A binder for this site on a Sphingomonadales cell wall hydrolase has to solve two chemical problems together. It must cover aromatic side chains, which favor shelter from water, while satisfying the charged groups and exposed loop backbone around them, which are costly to bury without partners.

Target sequence: MASKPDVEMTVTGNGDIIFIPGIADTKPMKVPEEELLPEEDDRTEQPVSAASLRELVRAQNTDIALSAEERCLAGTVYFESKGESLAGQLAVAKVVLARKNSGRFPSSICGVVYQKSQFSFVRGNQMPKINTSSKSWRNAVAITQIALNDAWDSPVEGALFFHAKRVRPGWRLKHLGSVDNHIFYR

The starting design was a 66-residue minibinder: QNDNAFTEEELRSFAELLLGPGDKEITFEEFKAEYYRLFEENGGYLSLSEFMNEMRSKGYRYLPDQ

This is the structural model for those sequences.
């Protein structure tokens, strides 16, 4: 029996298809599918201090100085999911964090974000100007804080890849679901 | 204002991502007009990567204003 393919392809909103560097026997931590009972839509048995993600976002103190890692994550949420629901923004944030923690991508948030050919908005390890007085930025910062503290579950936990719905990358990845205008994969 | 769209100041910063090679010159006003056209075509949503991929696929190169 042939070894399973270990080559991963990544397409974001930039339309480029990128193979993840790897070998035939890669040992990523695979997020198991929800292998228990079929509780796909009832996956939130979390002990949260807020009744909803919106309340949790509003409770974050976003008028703070960000570390470089926090800025990389918040900037990515801002540029890639502006206008999406808060759940969609959290899903994007958690893809970046899942990559960082997987052993298959760079081991820092900025490393993941600045990875060559990953995001079209990155140039020379820099991001473009952000309107930091906007509600969208405050939401991106709050989502970053929530994701880093693992304080709320993403609707597509374990996703390592996503693309805009209008893009058709032809990926051979496990489809996890859609959130707003993005489709997420493992 | 509508916070789903990027501001003109942000769009000026994005236009600088198209400096360099490209077959078609585009001014900032044309760049901005294309952003809003695609933004509206997508129902009031357009990620920066989506927009930049479209601009690059069309071969645009940004021509800064005087």
């Amino acid at each position: 029996m042939a070894s399973k393919p270990d080559v991963e392809m990544t397409v974001t909103g930039n339309g480029d298809i990128i193979f993840i560097p790897g070998i035939a026997d890669t040992k990523p931590m695979k997020v198991p599918e929800e292998e228990l009972l079929p509780e796909e839509d009832d996956r939130t048995e979390q002990p949260v201090s807020a009744a909803s993600l919106r309340e949790l976002v509003r409770a974050q103190n976003t008028d703070i100085a960000l570390s470089a890692e926090e800025r990389c994550l918040a900037g990515t949420v801002y540029f890639e999911s502006k206008g999406e629901s808060l759940a969609g923004q959290l899903a994007v944030a958690k893809v970046v964090l899942a990559r960082k923690n997987s052993g298959r991508f760079p081991s820092s948030i900025c490393g993941v974000v600045y990875q060559k050919s990953q995001f079209s908005f990155v140039r020379g390890n820099q991001m473009p100007k952000i309107n930091t007085s906007s509600k969208s930025w405050r939401n991106a910062v709050a989502i970053t804080q929530i994701a880093l503290n693992d304080a709320w579950d993403s609707p597509v936990e374990g996703a390592l890849f996503f693309h805009a719905k209008r893009v058709r990358p032809g990926w051979r990845l496990k489809h996890l679901g859609s959130v707003d205008n993005h489709i997420f994969y493992r | 204002q509508n916070d789903n769209a990027f501001t003109e100041e942000e769009l000026r910063s994005f236009a600088e991502l198209l400096l360099g090679p490209g077959d078609k010159e585009i001014t900032f006003e044309e760049f901005k007009a294309e952003y809003y056209r695609l933004f509206e075509e997508n129902g009031g949503y357009l990620s920066l990567s989506e927009f930049m991929n479209e601009m690059r696929s069309k071969g645009y190169r940004y021509l800064p204003d005087q």

Every effect described here, like every structure, was computed rather than measured. Each variant was made from the running best, initially the starting design, and compared with it. Mutations always refer to the binder.

## Variant 1: L19F

Leu19, in a binder loop, hydrogen-bonded through its backbone to target Arg123. With L19F, predicted binding was reduced. Phe19 lay against Arg123, but the backbone bonds from binder positions 17 and 19 to that arginine disappeared. Ring packing was apparently a poor exchange for them.

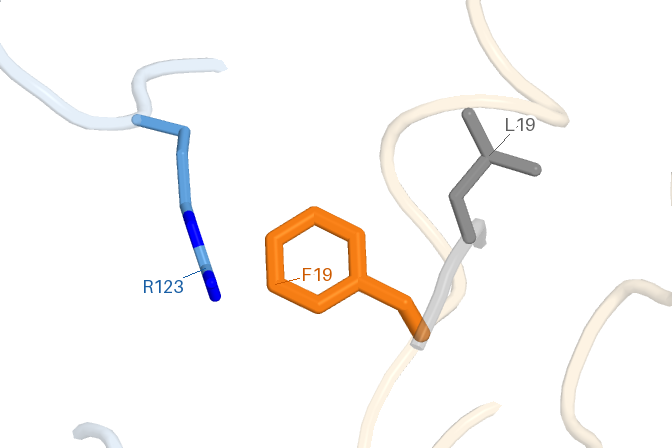
L19F beside target Arg123, with the old side chain gray, the new one orange and the target blue. Dashes in these pictures mark polar contacts in a single prediction; some don't hold up in repeat predictions, and the text doesn't count them.

## Variant 2: E10W and N53Y

Glu10, in the binder's first helix, touched target Ile130 and hydrogen-bonded to Tyr78 and the Asn131 backbone. Asn53, in its third helix, bonded to target Ser120. Replacing both was computed to be strongly unfavorable. The binder could not be placed reliably, perhaps because bulky rings could not reproduce those polar contacts.

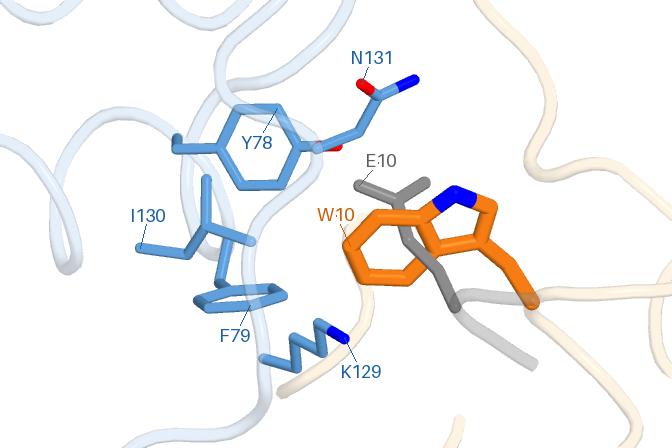
E10W with target Tyr78, Phe79, Lys129, Ile130 and Asn131.

## Variant 3: L17M and N42W

Binder Leu17, in the first helix, rested against target Phe121 and Arg123, while Asn42, in the second, hydrogen-bonded to target Arg166. The two mutations reduced predicted binding. Met17 touched Phe121 and Pro128, and Trp42 met Arg166 without a hydrogen bond. Both backbone bonds to Arg123 vanished again, a plausible part of the cost.

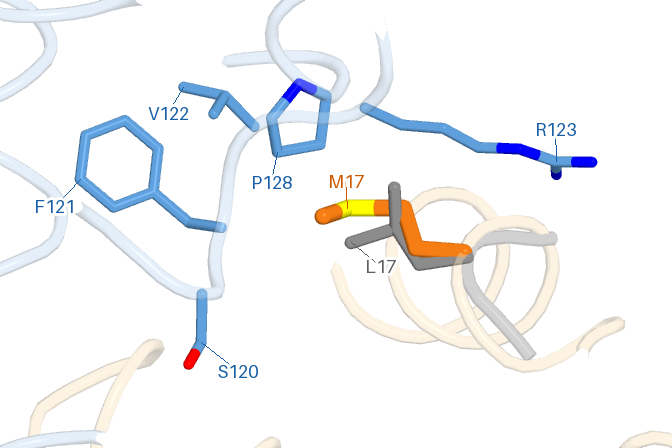
L17M among target Phe121, Arg123 and Pro128.

## Variant 4: F6S and L19E

Phe6, in the binder's opening loop, nestled against target Tyr78, Phe79 and Lys82, and the Leu19 backbone held target Arg123. Predicted binding was greatly reduced by this pair, and no dependable arrangement emerged. Serine's inability to cover the aromatic patch is a likely cause, although Glu19 may have contributed.

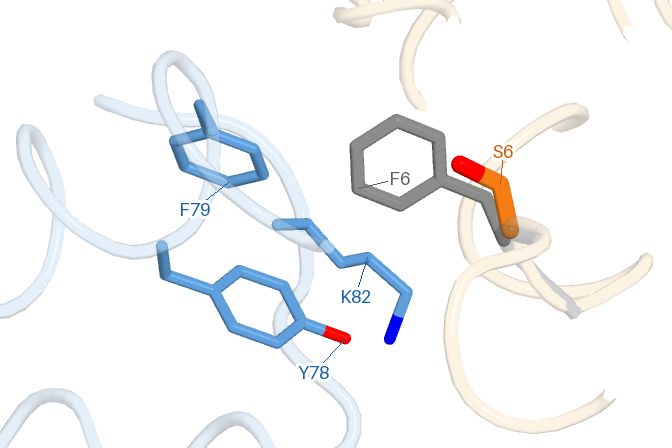
F6S, overlaid on the earlier design's pose, with target Tyr78, Phe79 and Lys82.

## Variant 5: D3Q and R56S

Binder Asp3 hydrogen-bonded to target Ser136 and, through its backbone, to Lys82. Arg56, in the third helix, reached the backbone of target Ser120. The combination was computed to be highly unfavorable, leaving the binder's position uncertain. Each mutation removed a charged hydrogen-bonding group, and either loss could have mattered.

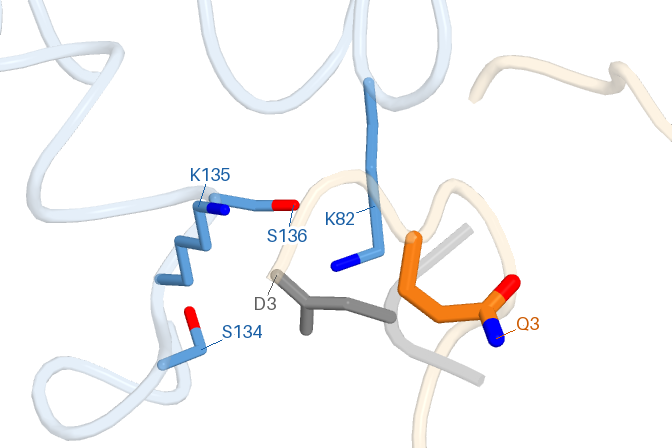
D3Q, overlaid on the earlier design's pose, near target Lys82 and Ser136.

## Variant 6: D3E and F14M

D3E lengthened the binder residue that met target Lys82 and Ser136, and F14M replaced a first-helix ring lying against target Phe79 and Pro128. Predicted binding improved, making this the running best.

Glu3 kept only the Lys82 backbone bond, while Met14 retained both partners. Binder Leu17 moved from target Phe121 toward Gln126, Met127 and Pro128, giving up its Arg123 backbone bond. Flexible methionine may have let the helix settle against this loop, but neither mutation was tested alone.

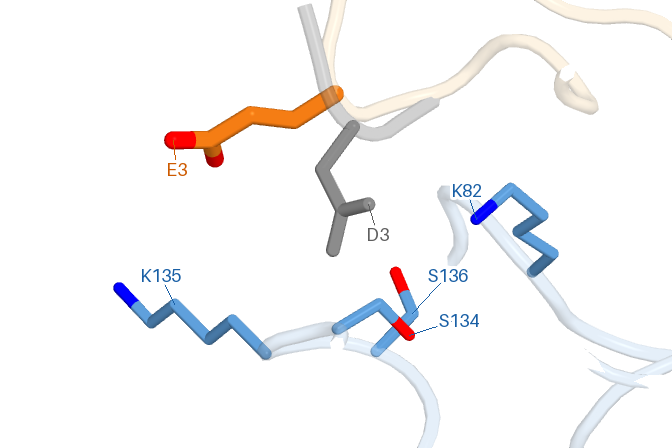
D3E with target Lys82, Ser134, Lys135 and Ser136.

## Variant 7: L17W and N53H

Binder Leu17 now lay along target Arg123 and Gln126 through Pro128, and Asn53 was modelled bonding to target Asp16. Mutating both sharply reduced predicted binding. Trp17 added target Val122 to its neighbors, whereas His53 only grazed Ser120. Contacts from binder Glu3, Thr7 and Glu10 were lost as others formed, suggesting that the larger residues shifted the binder.

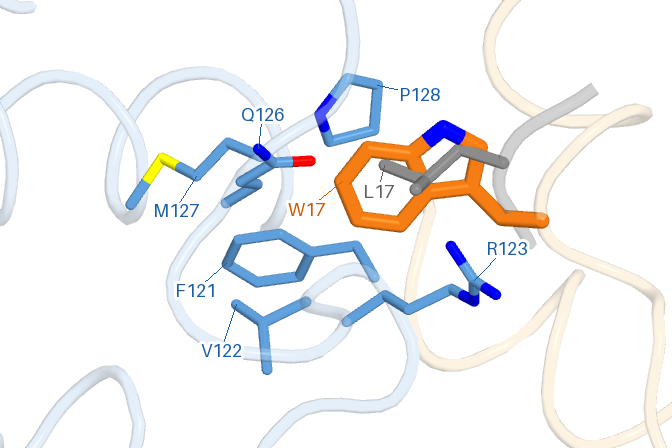
L17W against target Val122, Arg123, Gln126, Met127 and Pro128.

## Variant 8: E3D and L48F

E3D restored the original binder residue beside target Lys82, and L48F enlarged a third-helix leucine that touched target Phe79 and Phe121. The result was computed to be very unfavorable. Asp3 regained target Ser136 and Phe48 reached Ser120 and Pro128, but binder Met14 lost Phe79. The new ring probably gained its contacts by crowding its neighbors.

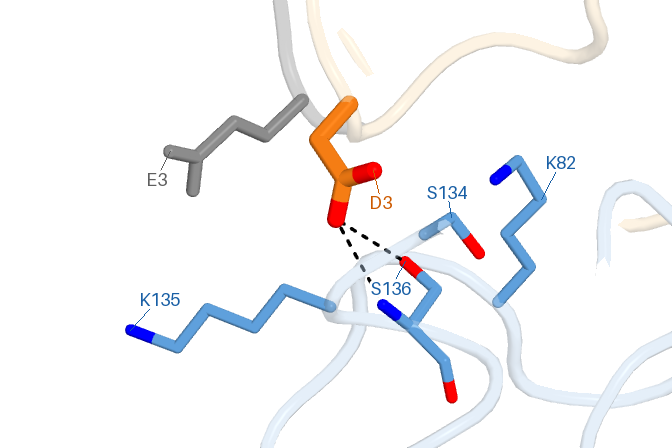
E3D near target Lys82 and Ser136.

## Variant 9: G20W

Binder Gly20, a loop residue, only brushed target Arg123. Tryptophan here reduced predicted binding. It found no stable partner, and binder Leu17 slipped from target Gln126, Met127 and Pro128 toward Phe121. The loop may have relied on glycine's backbone freedom.

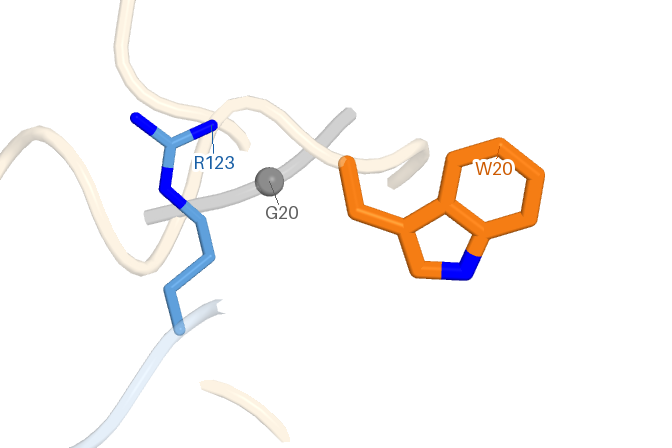
G20W and target Arg123.

## Variant 10: N4D and L48Y

In the binder's opening loop Asn4 touched target Gly83, while Leu48 sat against target Phe79 and Phe121. A large reduction in predicted binding followed their replacement. No reliable complex was available to explain it, though another ring at position 48 fits the idea of crowding.

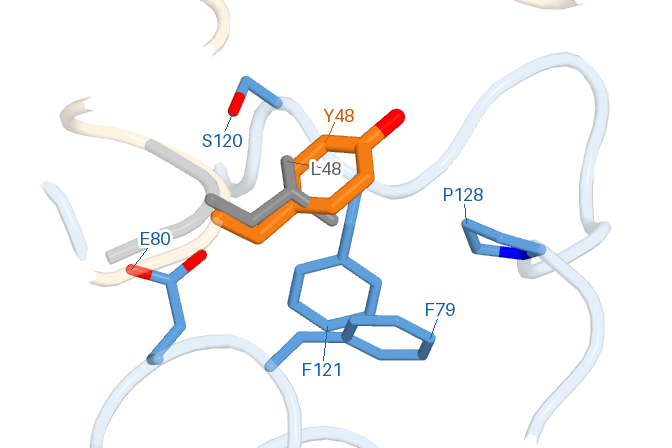
L48Y with target Phe79, Glu80, Ser120, Phe121 and Pro128.

## Variant 11: L17E and L48F

These mutations replaced binder Leu17, along the target loop from Arg123 to Pro128, and Leu48, beside target Phe79 and Phe121. Together they were computed to be strongly unfavorable, and the binding geometry was unresolved. Burying a carboxylate at position 17 may have compounded the bulk at 48.

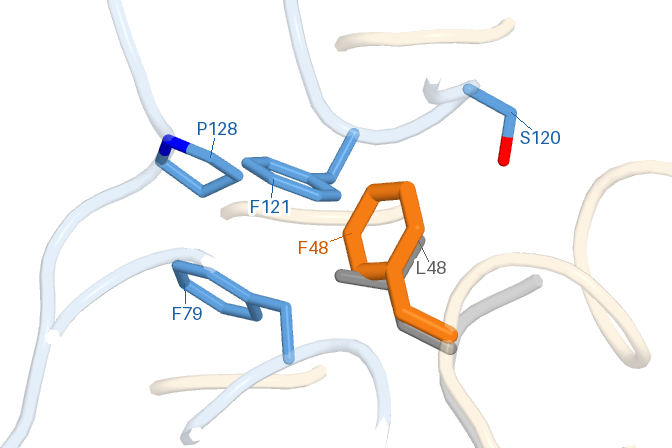
L48F among target Phe79, Ser120, Phe121 and Pro128.

## Variant 12: Y45H

Tyr45, in the loop before the binder's third helix, contacted target Gly83 and Asn181 and hydrogen-bonded to Glu84. Y45H improved predicted binding and was carried into the running best.

His45 hydrogen-bonded to Asn181 instead. Binder Ser47 and Ser49 gained contacts with target Glu80, and Leu48 with Pro128, although Asn42 lost its bond to Arg166. The smaller ring probably let this segment seat more closely.

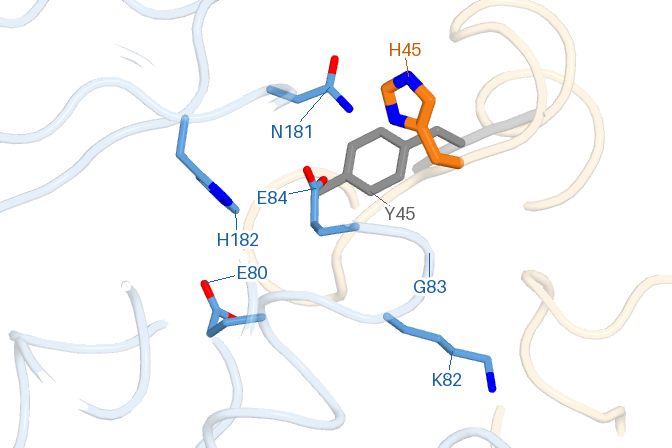
Y45H with target Glu80, Gly83, Glu84 and Asn181.

## Variant 13: L48A and L63I

Binder Leu48 touched target Phe79, Phe121 and Pro128 and shared a backbone hydrogen bond with Phe79. Leu63, in the binder's tail, had no lasting target contact. The pair was computed to be favorable and gave a new running best.

Ala48 kept both interactions with Phe79, binder His45 traded its Asn181 hydrogen bond for contact with target Gly83, and Ile63 remained unengaged. Relief of crowding would fit every substitution tried at 48, although an indirect effect of L63I cannot be excluded.

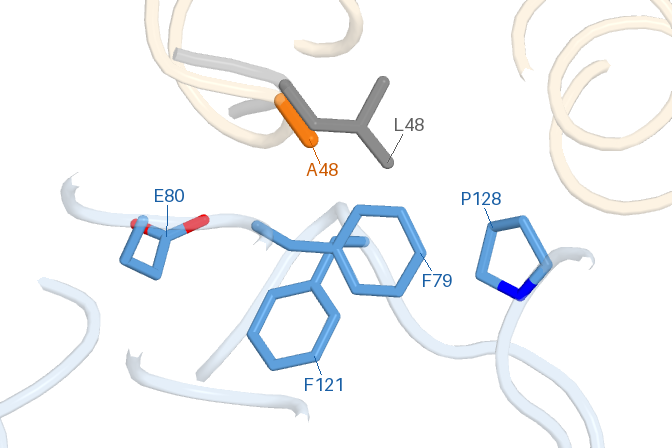
L48A beside target Phe79, Glu80, Phe121 and Pro128.

## Variant 14: P21E and M52I

The binder's loop residue Pro21 scarcely reached target Arg123, and third-helix Met52 skimmed target Ser120. Predicted binding was essentially unchanged by the mutations, so the running best stood. Ile52 packed against Ser120, but Glu21 stayed peripheral, apparently too loosely placed for a salt bridge with Arg123.

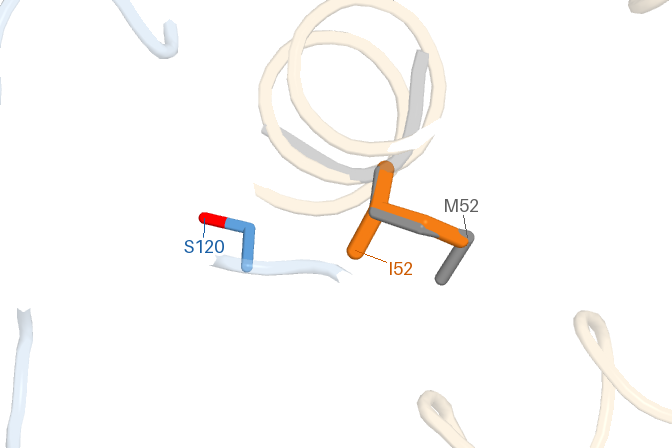
M52I next to target Ser120.

## Variant 15: F6Y and T7S

Binder Phe6 covered target Tyr78, Phe79 and Lys82, and neighboring Thr7 leaned on target Asn131. These conservative mutations were computed to be unfavorable. Tyr6 added hydrogen bonds to the Tyr78 and Phe79 backbone, but Ser7 hardly met Asn131, and binder Leu18 lost target Phe121, Val122 and Pro128. The lost packing seemingly outweighed the new bonds.

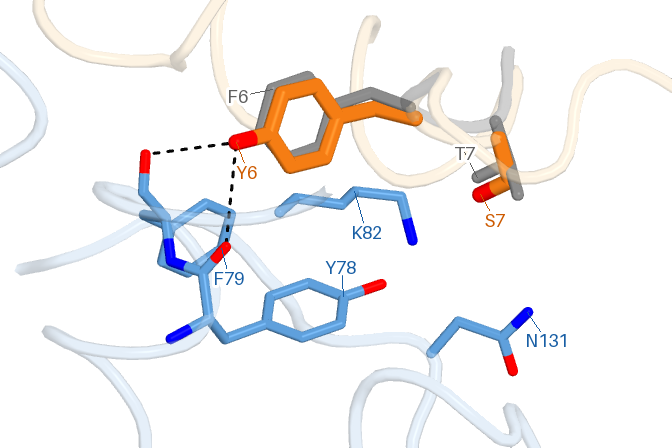
F6Y and T7S with target Tyr78, Phe79, Lys82 and Asn131.

## Variant 16: A5W

Ala5, in the binder's opening loop, made only glancing contact with target Lys82. A5W left predicted binding about the same and was not retained. Tryptophan engaged Lys82 no more closely, suggesting that it lay mostly outside the interface.

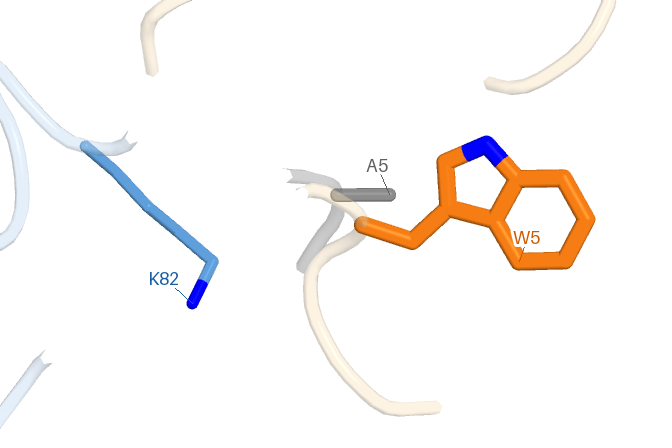
A5W near target Lys82.

## Variant 17: P21K and N53D

Binder Pro21 sat at the fringe of target Arg123, and Asn53 hydrogen-bonded to target Ser120. Introducing charges at both was computed to be roughly neutral, and the running best was kept. Lys21 had no steady partner, while Asp53 preserved the Ser120 bond, probably because aspartate resembles asparagine in shape.

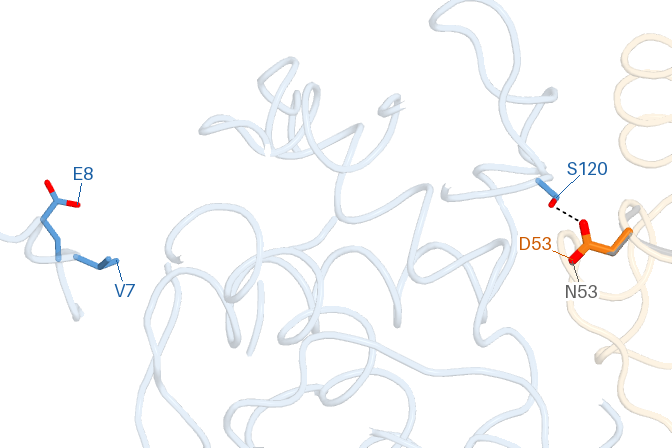
N53D with target Val7, Glu8 and Ser120.

## The resulting design and what the target favors

Variant 13 was the best design overall, carrying D3E, F14M, Y45H, L48A and L63I. Its predicted binding was greatly improved over the start, and its interface was modelled with confidence.

Final sequence: QNENAFTEEELRSMAELLLGPGDKEITFEEFKAEYYRLFEENGGHLSASEFMNEMRSKGYRYIPDQ

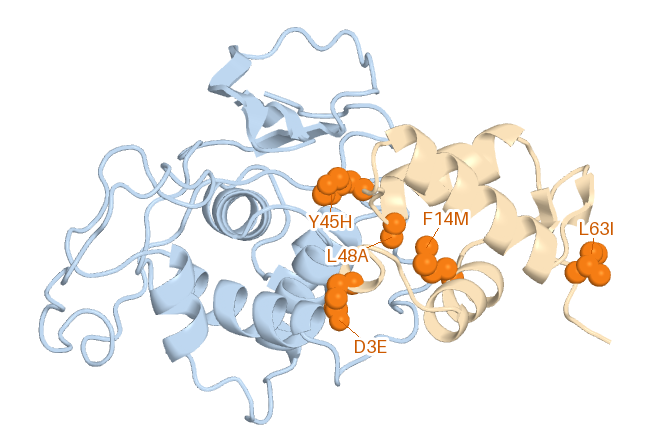
The final complex, with the target pale blue, the binder pale orange and side chains that differ from the start as orange spheres.

The predictions favored moderately sized nonpolar side chains at the center: binder Phe6 against target Tyr78 and Phe79, and binder Met14, Leu17 and Leu18 around target Pro128. They also favored compact residues around the start of the binder's third helix, with histidine at 45 and alanine at 48, whose backbone bonded to target Phe79. Of the retained mutations, only Y45H was tested alone.

Polar contacts completed the predicted interface. The binder's Glu9 and Glu50 formed salt bridges with target Lys129 and Arg166, its Glu10 bonded to Tyr78 and Asn131, and its Ser49 to Glu80. Asparagine or aspartate at 53 suited target Ser120, while the binder backbone held target Lys82 from position 3 and Arg123 from positions 17 and 19.

The predictions disfavored variants with aromatic rings at binder positions 10, 17, 19, 20, 42, 48 or 53, and those that replaced Phe6, though most of this evidence came from paired mutations. They argued above all against adding bulk or hydrogen bonds at the expense of existing packing and backbone contacts.